Substitutions in a minibinder against a putative pre-16S rRNA nuclease

Target, a putative pre-16S rRNA nuclease from Bacteroidota (possibly one domain of it): MGRVLALDIGQKRIGVAVTDPEGIIATGLDTLGVDALFPFLDAYFKEEKIDRIVVGWPVTMRNQPSDAVRYIQPIVKKLRVRYPDIPLEQVDERFTSSLAHRTMLEGGVPLKKRQDKALADRISAVIILQSWMEKKKFERER

Starting binder, 68 residues: EPKFSQKEQYEIHYEKKKIIKDNPDNKKKLEKELEILQEALDDADSSAPYLYQLAQDIAIIKRLLRKL

Predicted structure:
């Protein structure tokens, strides 16, 4: 069984998270500049088997398209073309930021760490990945 | 490449999730794990890949303890 990789695609930075090979735990892997994405993925996919790519997407904001859609869509299109054998799924990210904030507060993460933008991007990617894992878990159990 | 340390990190965090899941009503065990996780969070640098996982586990334990 291979890993699942999640991307939180931002304007300047991309948060990356991955599961273990058994798909049990999602952890932050890296925060990348946008230009570093494909070199990173090319190298990573040589070393690790990836079964699926998951991308955060504002799928429920269809009557208010954001600037994020303008830069996320081209990257997703490139991902599908460059890695055609790896399925790609989009996951609703509407609540990832508020969930991350509340969880970090409840968990006692100090303000200094919460202000780290690269950490925030990795955490958003982790939440996107966890959301996908929860959905798949319910689908198998039901 | 430190793939073995990353694998160990996954296994360690899987064990912590299992302890919490298997002991949701054991106040003393949950309090012990809470202290361990809070110390780990305090020591973790912001680049630690498991930082959010620590925060989640702490939040879950706090919620469970409130029910007891």
């Amino acid at each position: 069984m291979g890993r699942v990789l999640a991307l939180d695609i931002g304007q300047k930075r991309i948060g990356v998270a991955v599961t273990d090979p058994e798909g049990i735990i999602a952890t932050g892997l890296d925060t990348l500049g946008v230009d570093a994405l494909f070199p990173f993925l090319d190298a990573y996919f040589k070393e690790e088997k990836i079964d699926r790519i998951v991308v955060g997407w504002p799928v429920t904001m269809r009557n208010q398209p954001s600037d994020a859609v303008r830069y996320i869509q081209p990257i997703v299109k490139k991902l599908r073309v460059r890695y055609p054998d790896i399925p790609l799924e989009q996951v609703d990210e509407r609540f990832t930021s508020s969930l991350a904030h509340r969880t970090m507060l409840e968990g006692g993460v100090p303000l200094k760490k919460r202000q780290d933008k690269a950490l925030a991007d990795r955490i958003s990617a982790v939440i996107i990945l966890q959301s996908w894992m929860e959905k798949k878990k319910f689908e198998r159990e039901r | 490449e430190p793939k073995f340390s990353q694998k160990e990190q996954y296994e360690i965090h899987y064990e912590k999730k299992k302890i919490i899941k298997d002991n949701p009503d054991n106040k003393k065990k949950l309090e012990k794990e809470l202290e361990i996780l809070q110390e780990a969070l305090d020591d973790a640098d912001s680049s630690a890949p498991y930082l959010y996982q620590l925060a989640q586990d702490i939040a879950i334990i706090k919620r469970l303890l409130r029910k007891l």

The site on the target comprised a helical face (Thr103, Met104, Glu106, Gly107, Leu119, Arg122, Ile123, Val126, Ile127, Gln130), a neighboring stretch including Val109, Lys113 and Asp116, and a loop and strand from Ile25 to Gly28. The starting binder met it mainly through helix 3 and the loop before it, with further contacts from helices 1 and 2. All structures and binding outcomes here were computed, and none was measured. Every substitution was in the binder.

1. With L41N+Q56S, the binder was predicted to bind far less avidly than the starting design, which remained the running best. Leu41 in helix 2 had rested against target Gly108 and Val109, while Gln56 in helix 3 had touched target Thr103 and hydrogen-bonded to Gln130. The variant could not be placed reliably on the target. Losing a hydrophobic contact and shortening a polar side chain may both have contributed.

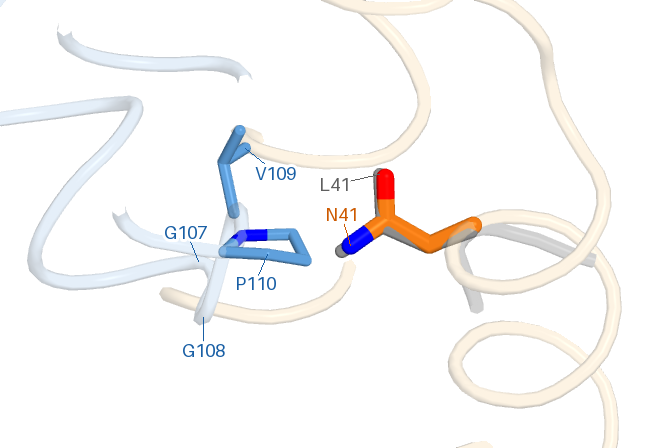
L41N beside target Gly107 to Pro110, with the old side chain in gray, the new one in orange and target residues in blue. Only one of the repeated predictions is pictured each time, with dashes for its possible hydrogen bonds; the text follows the consensus of the predictions, so the two can differ.

2. For S46N+Y52F+Q53N+A59V, predicted affinity improved, and the variant became the running best. In the loop, Asn46 kept serine's hydrogen bonds to target Asp116 and Arg122 and added packing against Lys113, Asp116 and Leu119. In helix 3, Phe52 gave up tyrosine's hydrogen bond to target Thr103 but added Val126 to its largely hydrophobic surroundings. Asn53 bonded to the backbone of target Ala26, which glutamine had only grazed, and Val59 reached Thr103 as well as Glu106. No single substitution could be credited.

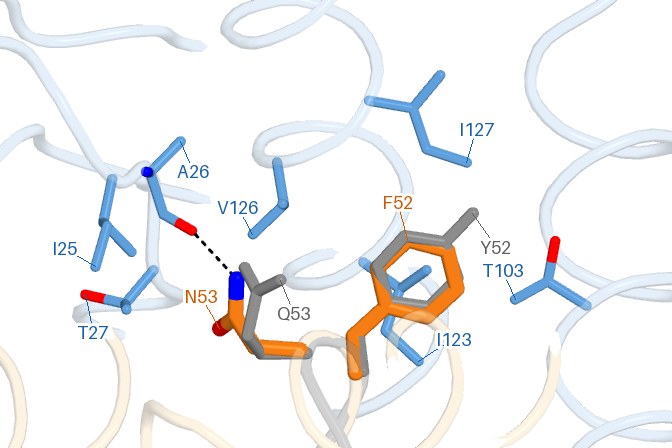
Y52F and Q53N with target Ile25 to Thr27, Thr103, Ile123, Val126 and Ile127.

3. Set against the running best, the E1S+A55I variant bound more tightly in the prediction and was carried forward. Ala55 in helix 3 had scarcely reached the target, whereas isoleucine packed against target Thr103, Met104 and Val109. Position 1 made no lasting contact before or after, so filling this mostly nonpolar space was the likelier cause, although it was not tested alone.

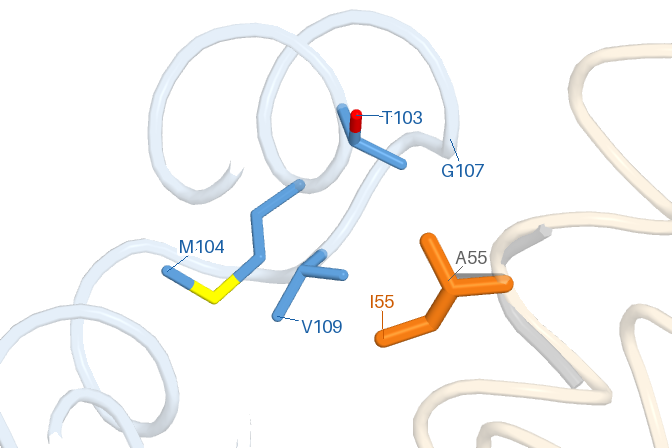
A55I with target Thr103, Met104, Gly107 and Val109.

4. The computed outcome for Q6E+N46Y was positive for binding, and both substitutions were adopted. In helix 1, Glu6 replaced glutamine's hydrogen bonds to target Arg3 and Thr27 with a salt bridge to Arg3. Tyr46 lost asparagine's hydrogen bonds to target Lys113 and Asp116, kept the backbone bond to Arg122 and extended its packing to Val109. The charge pair, the larger nonpolar surface or both may have outweighed those losses.

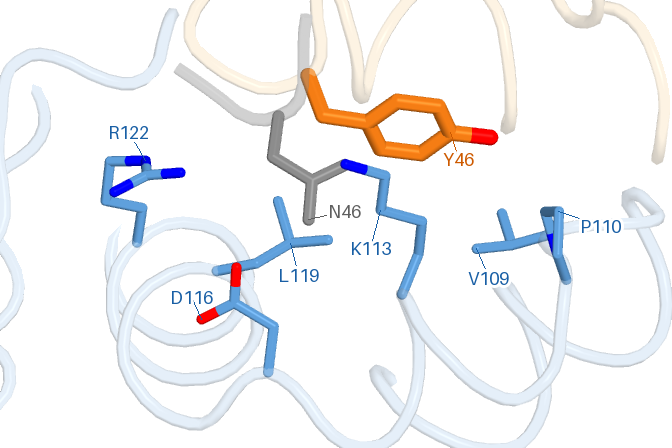
N46Y with target Val109, Lys113, Asp116, Leu119 and Arg122.

5. Relative to the running best, S47N+L51Y was predicted to disfavor complex formation and was dropped. Asn47 in the loop formed a hydrogen bond to target Arg122, and Tyr51 in helix 3 packed against Leu119, where their predecessors had made only marginal contact. However, binder Tyr46 lost its Val109 packing and its backbone bond to Arg122, while gaining a bond to Asp116. The new contacts may have come at the expense of the loop's fit.

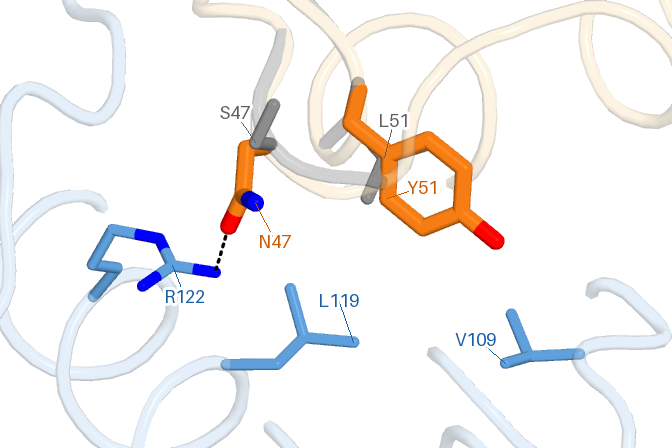
L51Y and S47N with target Val109, Leu119 and Arg122.

6. The modelled binding outcome for E6V+Y10M+P49F+V59A was a large loss, leaving the running best unchanged. Val6 gave up the salt bridge to target Arg3, and Met10 in helix 1 lay against Thr19, Asp20 and Thr27 instead of Ile24 and Ile25. Ala59 no longer reached target Thr103. Phe49 touched target Leu29 and bonded to Thr27, but lacked proline's backbone bond to Gly28. Binder Tyr50 also left Ile25 and Thr27, suggesting that the loop had shifted along the target strand.

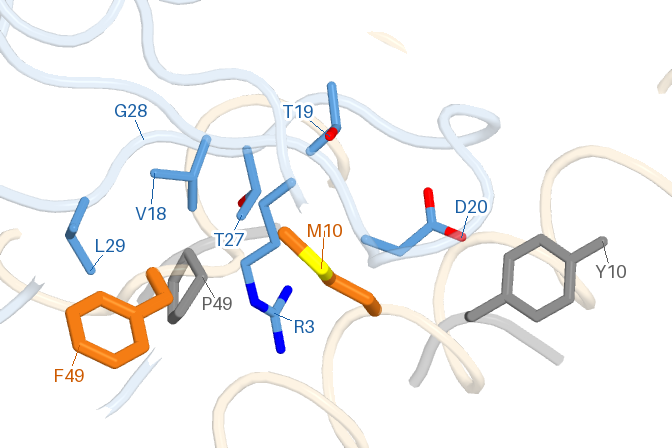
Y10M and P49F with target Thr19, Asp20 and Thr27 to Leu29.

7. With K16A+Y46N, the binder was expected to bind more avidly, and this variant became the running best. Asn46 recovered hydrogen bonds to target Asp116 and the Lys113 backbone. Binder Ala44 regained its backbone bond to Lys113 and Leu51 its packing on Leu119, although the Glu6 salt bridge was lost. Position 16 in helix 1 had no stable target contact either way, but alanine may have stabilized the helix. Because the opposite exchange at 46 had also accompanied a gain in round 4, the partner substitutions may have mattered.

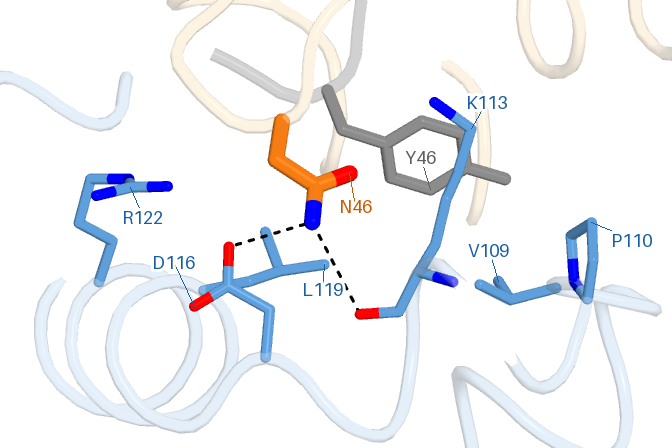
Y46N with target Val109, Lys113, Asp116, Leu119 and Arg122.

8. Predicted affinity worsened with D42E+N46I, which was not kept. Position 42 in helix 2 only brushed target Lys113 with either acid. Ile46 retained Lys113 packing and the backbone bond to Arg122, but lost Leu119 and the hydrogen bonds to Asp116 and the Lys113 backbone. A branched hydrocarbon side chain probably suited this partly charged spot less well than an amide.

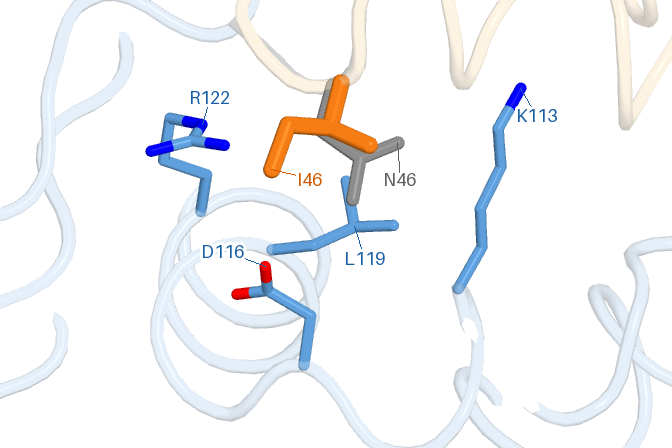
N46I with target Lys113, Asp116, Leu119 and Arg122.

9. The D45N+Y50I+L51Y+N53S variant bound far more weakly than the running best in the prediction and was discarded. In the loop, Asn45 lost a marginal contact with target Lys113, and Ile50 held Ile25 but not Thr27. Tyr51 packed against target Leu119 as leucine had. Ser53 lost asparagine's Ile25 packing and its bond to the Ala26 backbone. The smaller side chains at 50 and 53 plausibly loosened the hold on the strand.

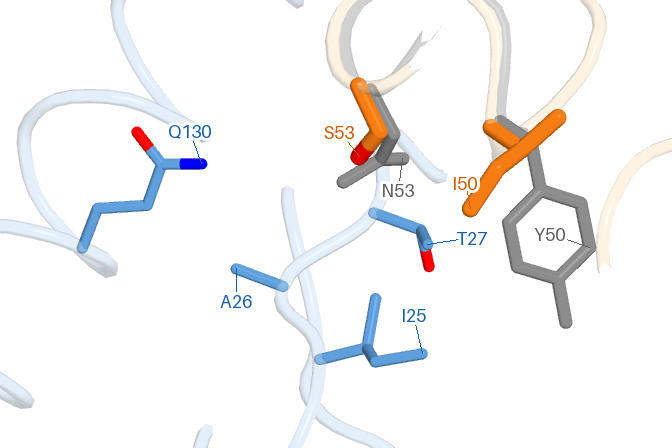
N53S and Y50I with target Ile25 to Thr27 and Gln130.

10. The computed effect of L41H+L51I on binding was negative, and the running best stood. His41 preserved packing against target Val109 and added a backbone bond to Lys113, but Ile51 largely withdrew from Leu119. Binder Tyr50 and Asn53 also lost target Ile25. Isoleucine branches closer to the backbone than leucine, and that shape may have fitted position 51 poorly.

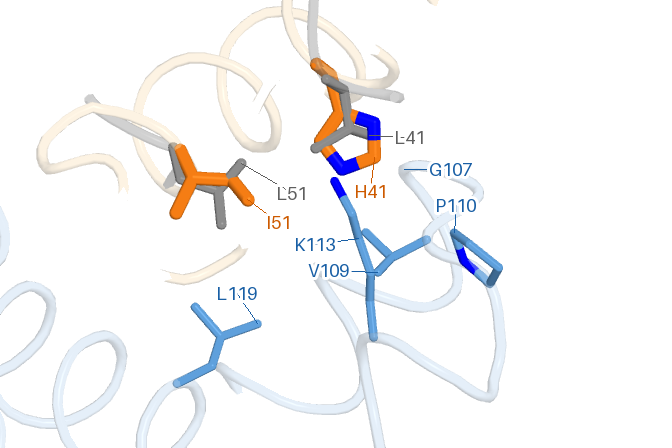
L41H and L51I with target Val109, Lys113 and Leu119.

11. In the model, D45E+Y50R+N53K+R63M strongly disfavored complex formation, so it was set aside. Glu45 stayed at the fringe of target Lys113. Arg50 and Lys53 gave up the packing around target Ile25 and Thr27 and the bond to Ala26, suggesting that long cations suited this uncharged stretch poorly. In helix 3, Met63 removed a salt bridge to target Glu106, and the one from binder Arg66 disappeared too.

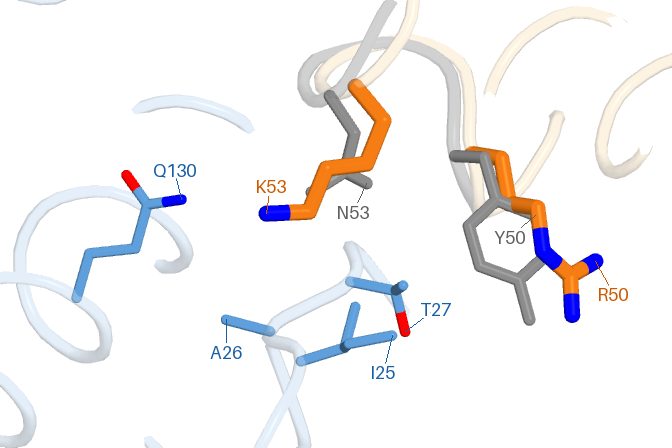
N53K and Y50R with target Ile25 to Thr27 and Gln130.

12. For N46Y+P49Q, the predicted binding outcome was a large loss, and neither substitution was retained. Tyr46 kept only its Lys113 packing and backbone bond to target Arg122, missing the Val109 contact seen in round 4. Gln49 preserved the backbone bond to target Gly28 and added packing on Thr27 and Gly28. Since tyrosine had been tolerated earlier, losing proline's restraint on the loop may have contributed.

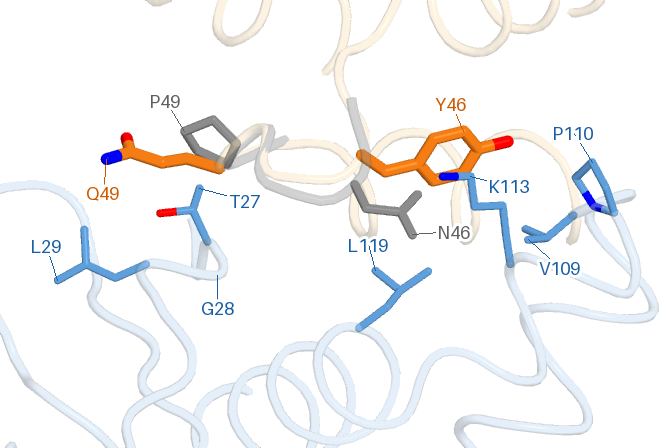
N46Y and P49Q with target Thr27, Gly28, Lys113 and Leu119.

13. With D45K+P49G+F52Y+R66W, the binder was expected to bind much less avidly, and the running best was kept. Lys45 had no lasting target contact, and Trp66 in helix 3 lost arginine's salt bridge to target Glu106. Gly49 kept the Gly28 bond, while Tyr52 matched phenylalanine's packing and added target Gln130. Binder Asn46 came away from target Lys113 and Leu119, possibly because glycine loosened the loop or Lys45 repelled Lys113.

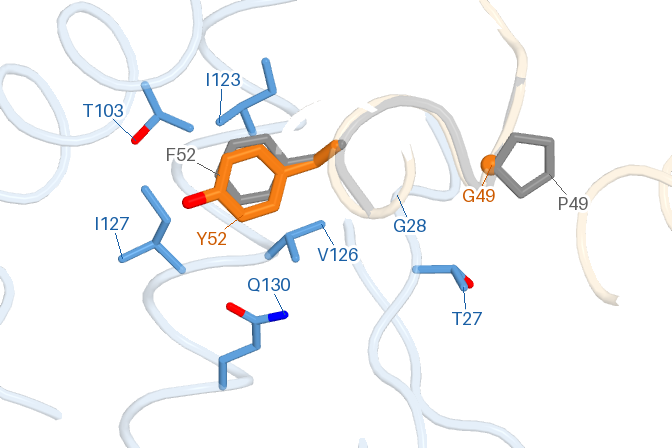
F52Y and P49G with target Gly28, Thr103, Ile123, Val126, Ile127 and Gln130.

14. Modelled affinity fell sharply with F52W+I58Y, which was rejected. Phe52 had sat among target Thr103, Ile123, Val126 and Ile127, and Ile58 in helix 3 had lain against Gly107. No trustworthy bound arrangement emerged for the variant. Enlarging both residues may have crowded the helix off the target, particularly where it approached the glycine's backbone.

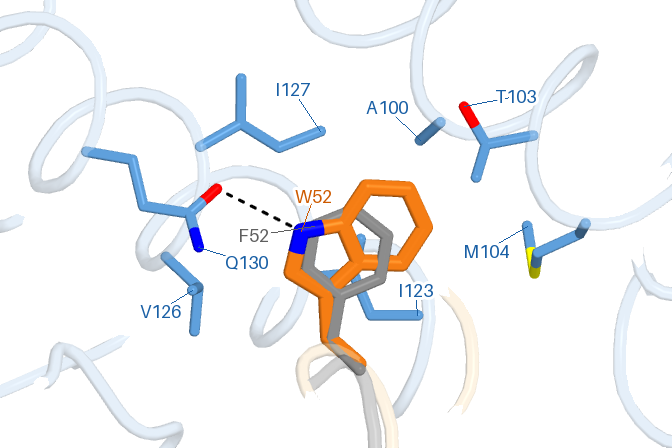
F52W with target Thr103, Met104, Ile123, Val126 and Ile127.

15. Compared with the running best, N46T+V59L was predicted to bind far more weakly and was not adopted. Thr46 kept the bonds to target Asp116 and Arg122 but not to the Lys113 backbone. Leu59 extended its packing from target Glu106 to Thr103 and Gly107. Meanwhile binder Ile55 lost target Met104, and Arg63 and Arg66 lost their salt bridges to Glu106. The longer leucine may have displaced helix 3.

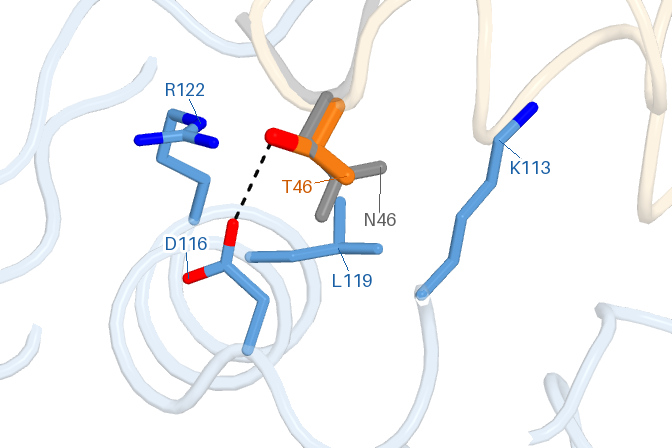
N46T with target Lys113, Asp116, Leu119 and Arg122.

16. The computed result for L41V+L51Q was strongly negative for binding, so the running best held. Val41 made a backbone bond to target Lys113 but no longer packed against Val109, and polar Gln51 only skimmed Leu119. Binder Ile55 also lost target Met104. The leucines probably supplied nonpolar cover that neither replacement could match.

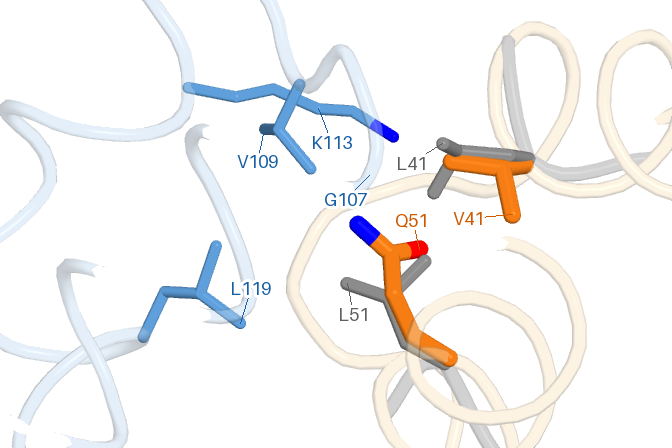
L41V and L51Q with target Val109, Lys113 and Leu119.

17. Relative to the running best, N46D+S47W+P49H+F52W disfavored complex formation in the prediction and was dropped. Asp46 lost all stable contact, perhaps through repulsion by target Asp116, and Trp47 made none. His49 kept the bond to target Gly28 and added packing there and on Leu29. Trp52 retained phenylalanine's contacts, reached target Ala100 and hydrogen-bonded to Gln130. Tryptophan could therefore be accommodated, which pointed to Tyr58 or the combination as the difficulty in round 14.

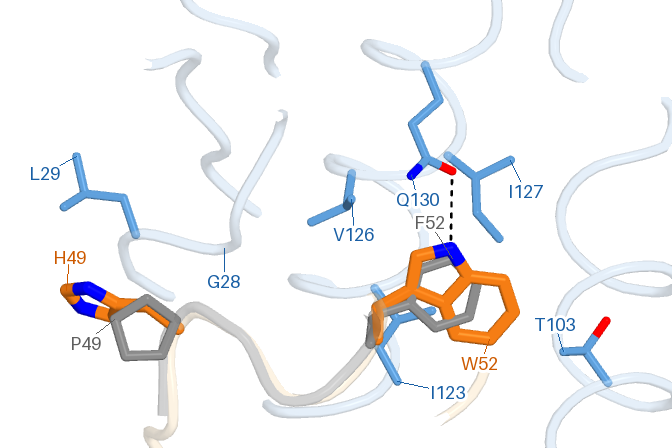
F52W and P49H with target Gly28, Leu29, Thr103, Ile123, Ile127 and Gln130.

18. The predicted binding outcome for D42S+N46V+L51V+F52Y was a large loss, and the variant was discarded. Ser42 and Val51 had no lasting hold on the target, the latter giving up Leu119. Val46 still packed against target Lys113 and Leu119 but lost all of asparagine's hydrogen bonds. Tyr52 kept its packing and bonded to target Thr103, which apparently did not offset these losses.

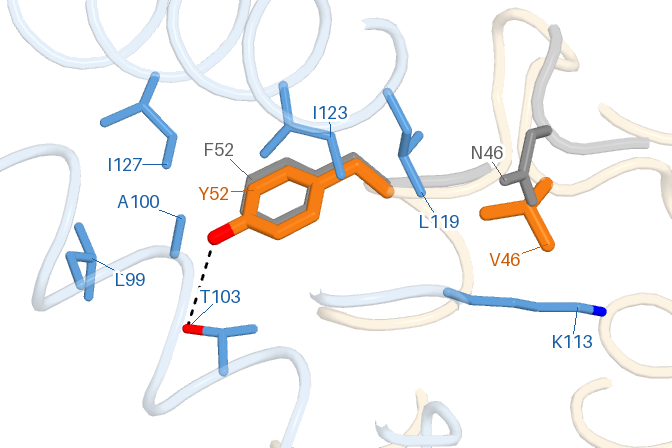
F52Y and N46V with target Thr103, Lys113, Leu119, Ile123 and Ile127.

The best design overall came from round 7 and carried E1S+Q6E+K16A+S46N+Y52F+Q53N+A55I+A59V. It was predicted to bind far better than the start, with a confidently modelled interface.

Final binder: SPKFSEKEQYEIHYEAKKIIKDNPDNKKKLEKELEILQEALDDADNSAPYLFNLIQDIVIIKRLLRKL

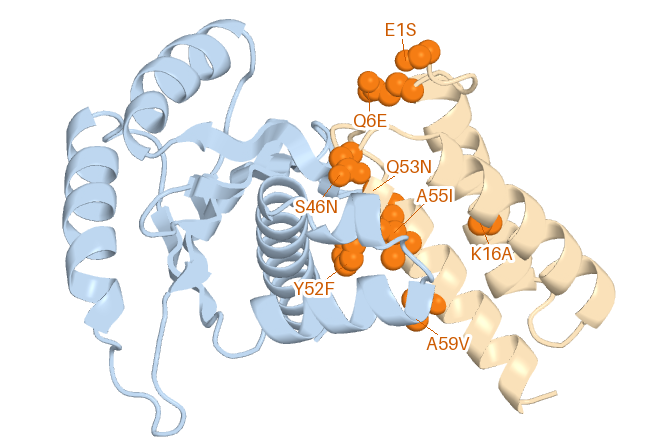
The whole final complex, with the target in pale blue, the binder in pale orange and side chains differing from the start as orange spheres.

Substitutions always came in groups, so the preferences at individual positions remained inferences. On binder helix 3, the predictions favored Phe52 against target Thr103, Ile123, Val126 and Ile127, and Ile55 against Thr103, Met104 and Val109. They favored compact aliphatic residues at 58 and 59, beside target Gly107 and Glu106. Around this core, the best design had Gln56 bonded to target Gln130, Lys62 bonded to the Glu106 backbone, and Arg63 and Arg66 paired with the Glu106 side chain.

On the flanks, the predictions favored leucines at binder positions 41 and 51 to cover target Val109 and Leu119, and an amide at 46 to engage Lys113 and Asp116, although tyrosine there succeeded in one background. Along the target strand, they favored Pro49 for backbone pairing with Gly28, Tyr50 against Ile25 and Thr27, and Asn53 bonded to Ala26. They argued against replacing Pro49 or either leucine, placing branched or acidic residues at 46, putting cations at 50 and 53, adding bulk at 58 and 59, and giving up the salt bridges to target Glu106.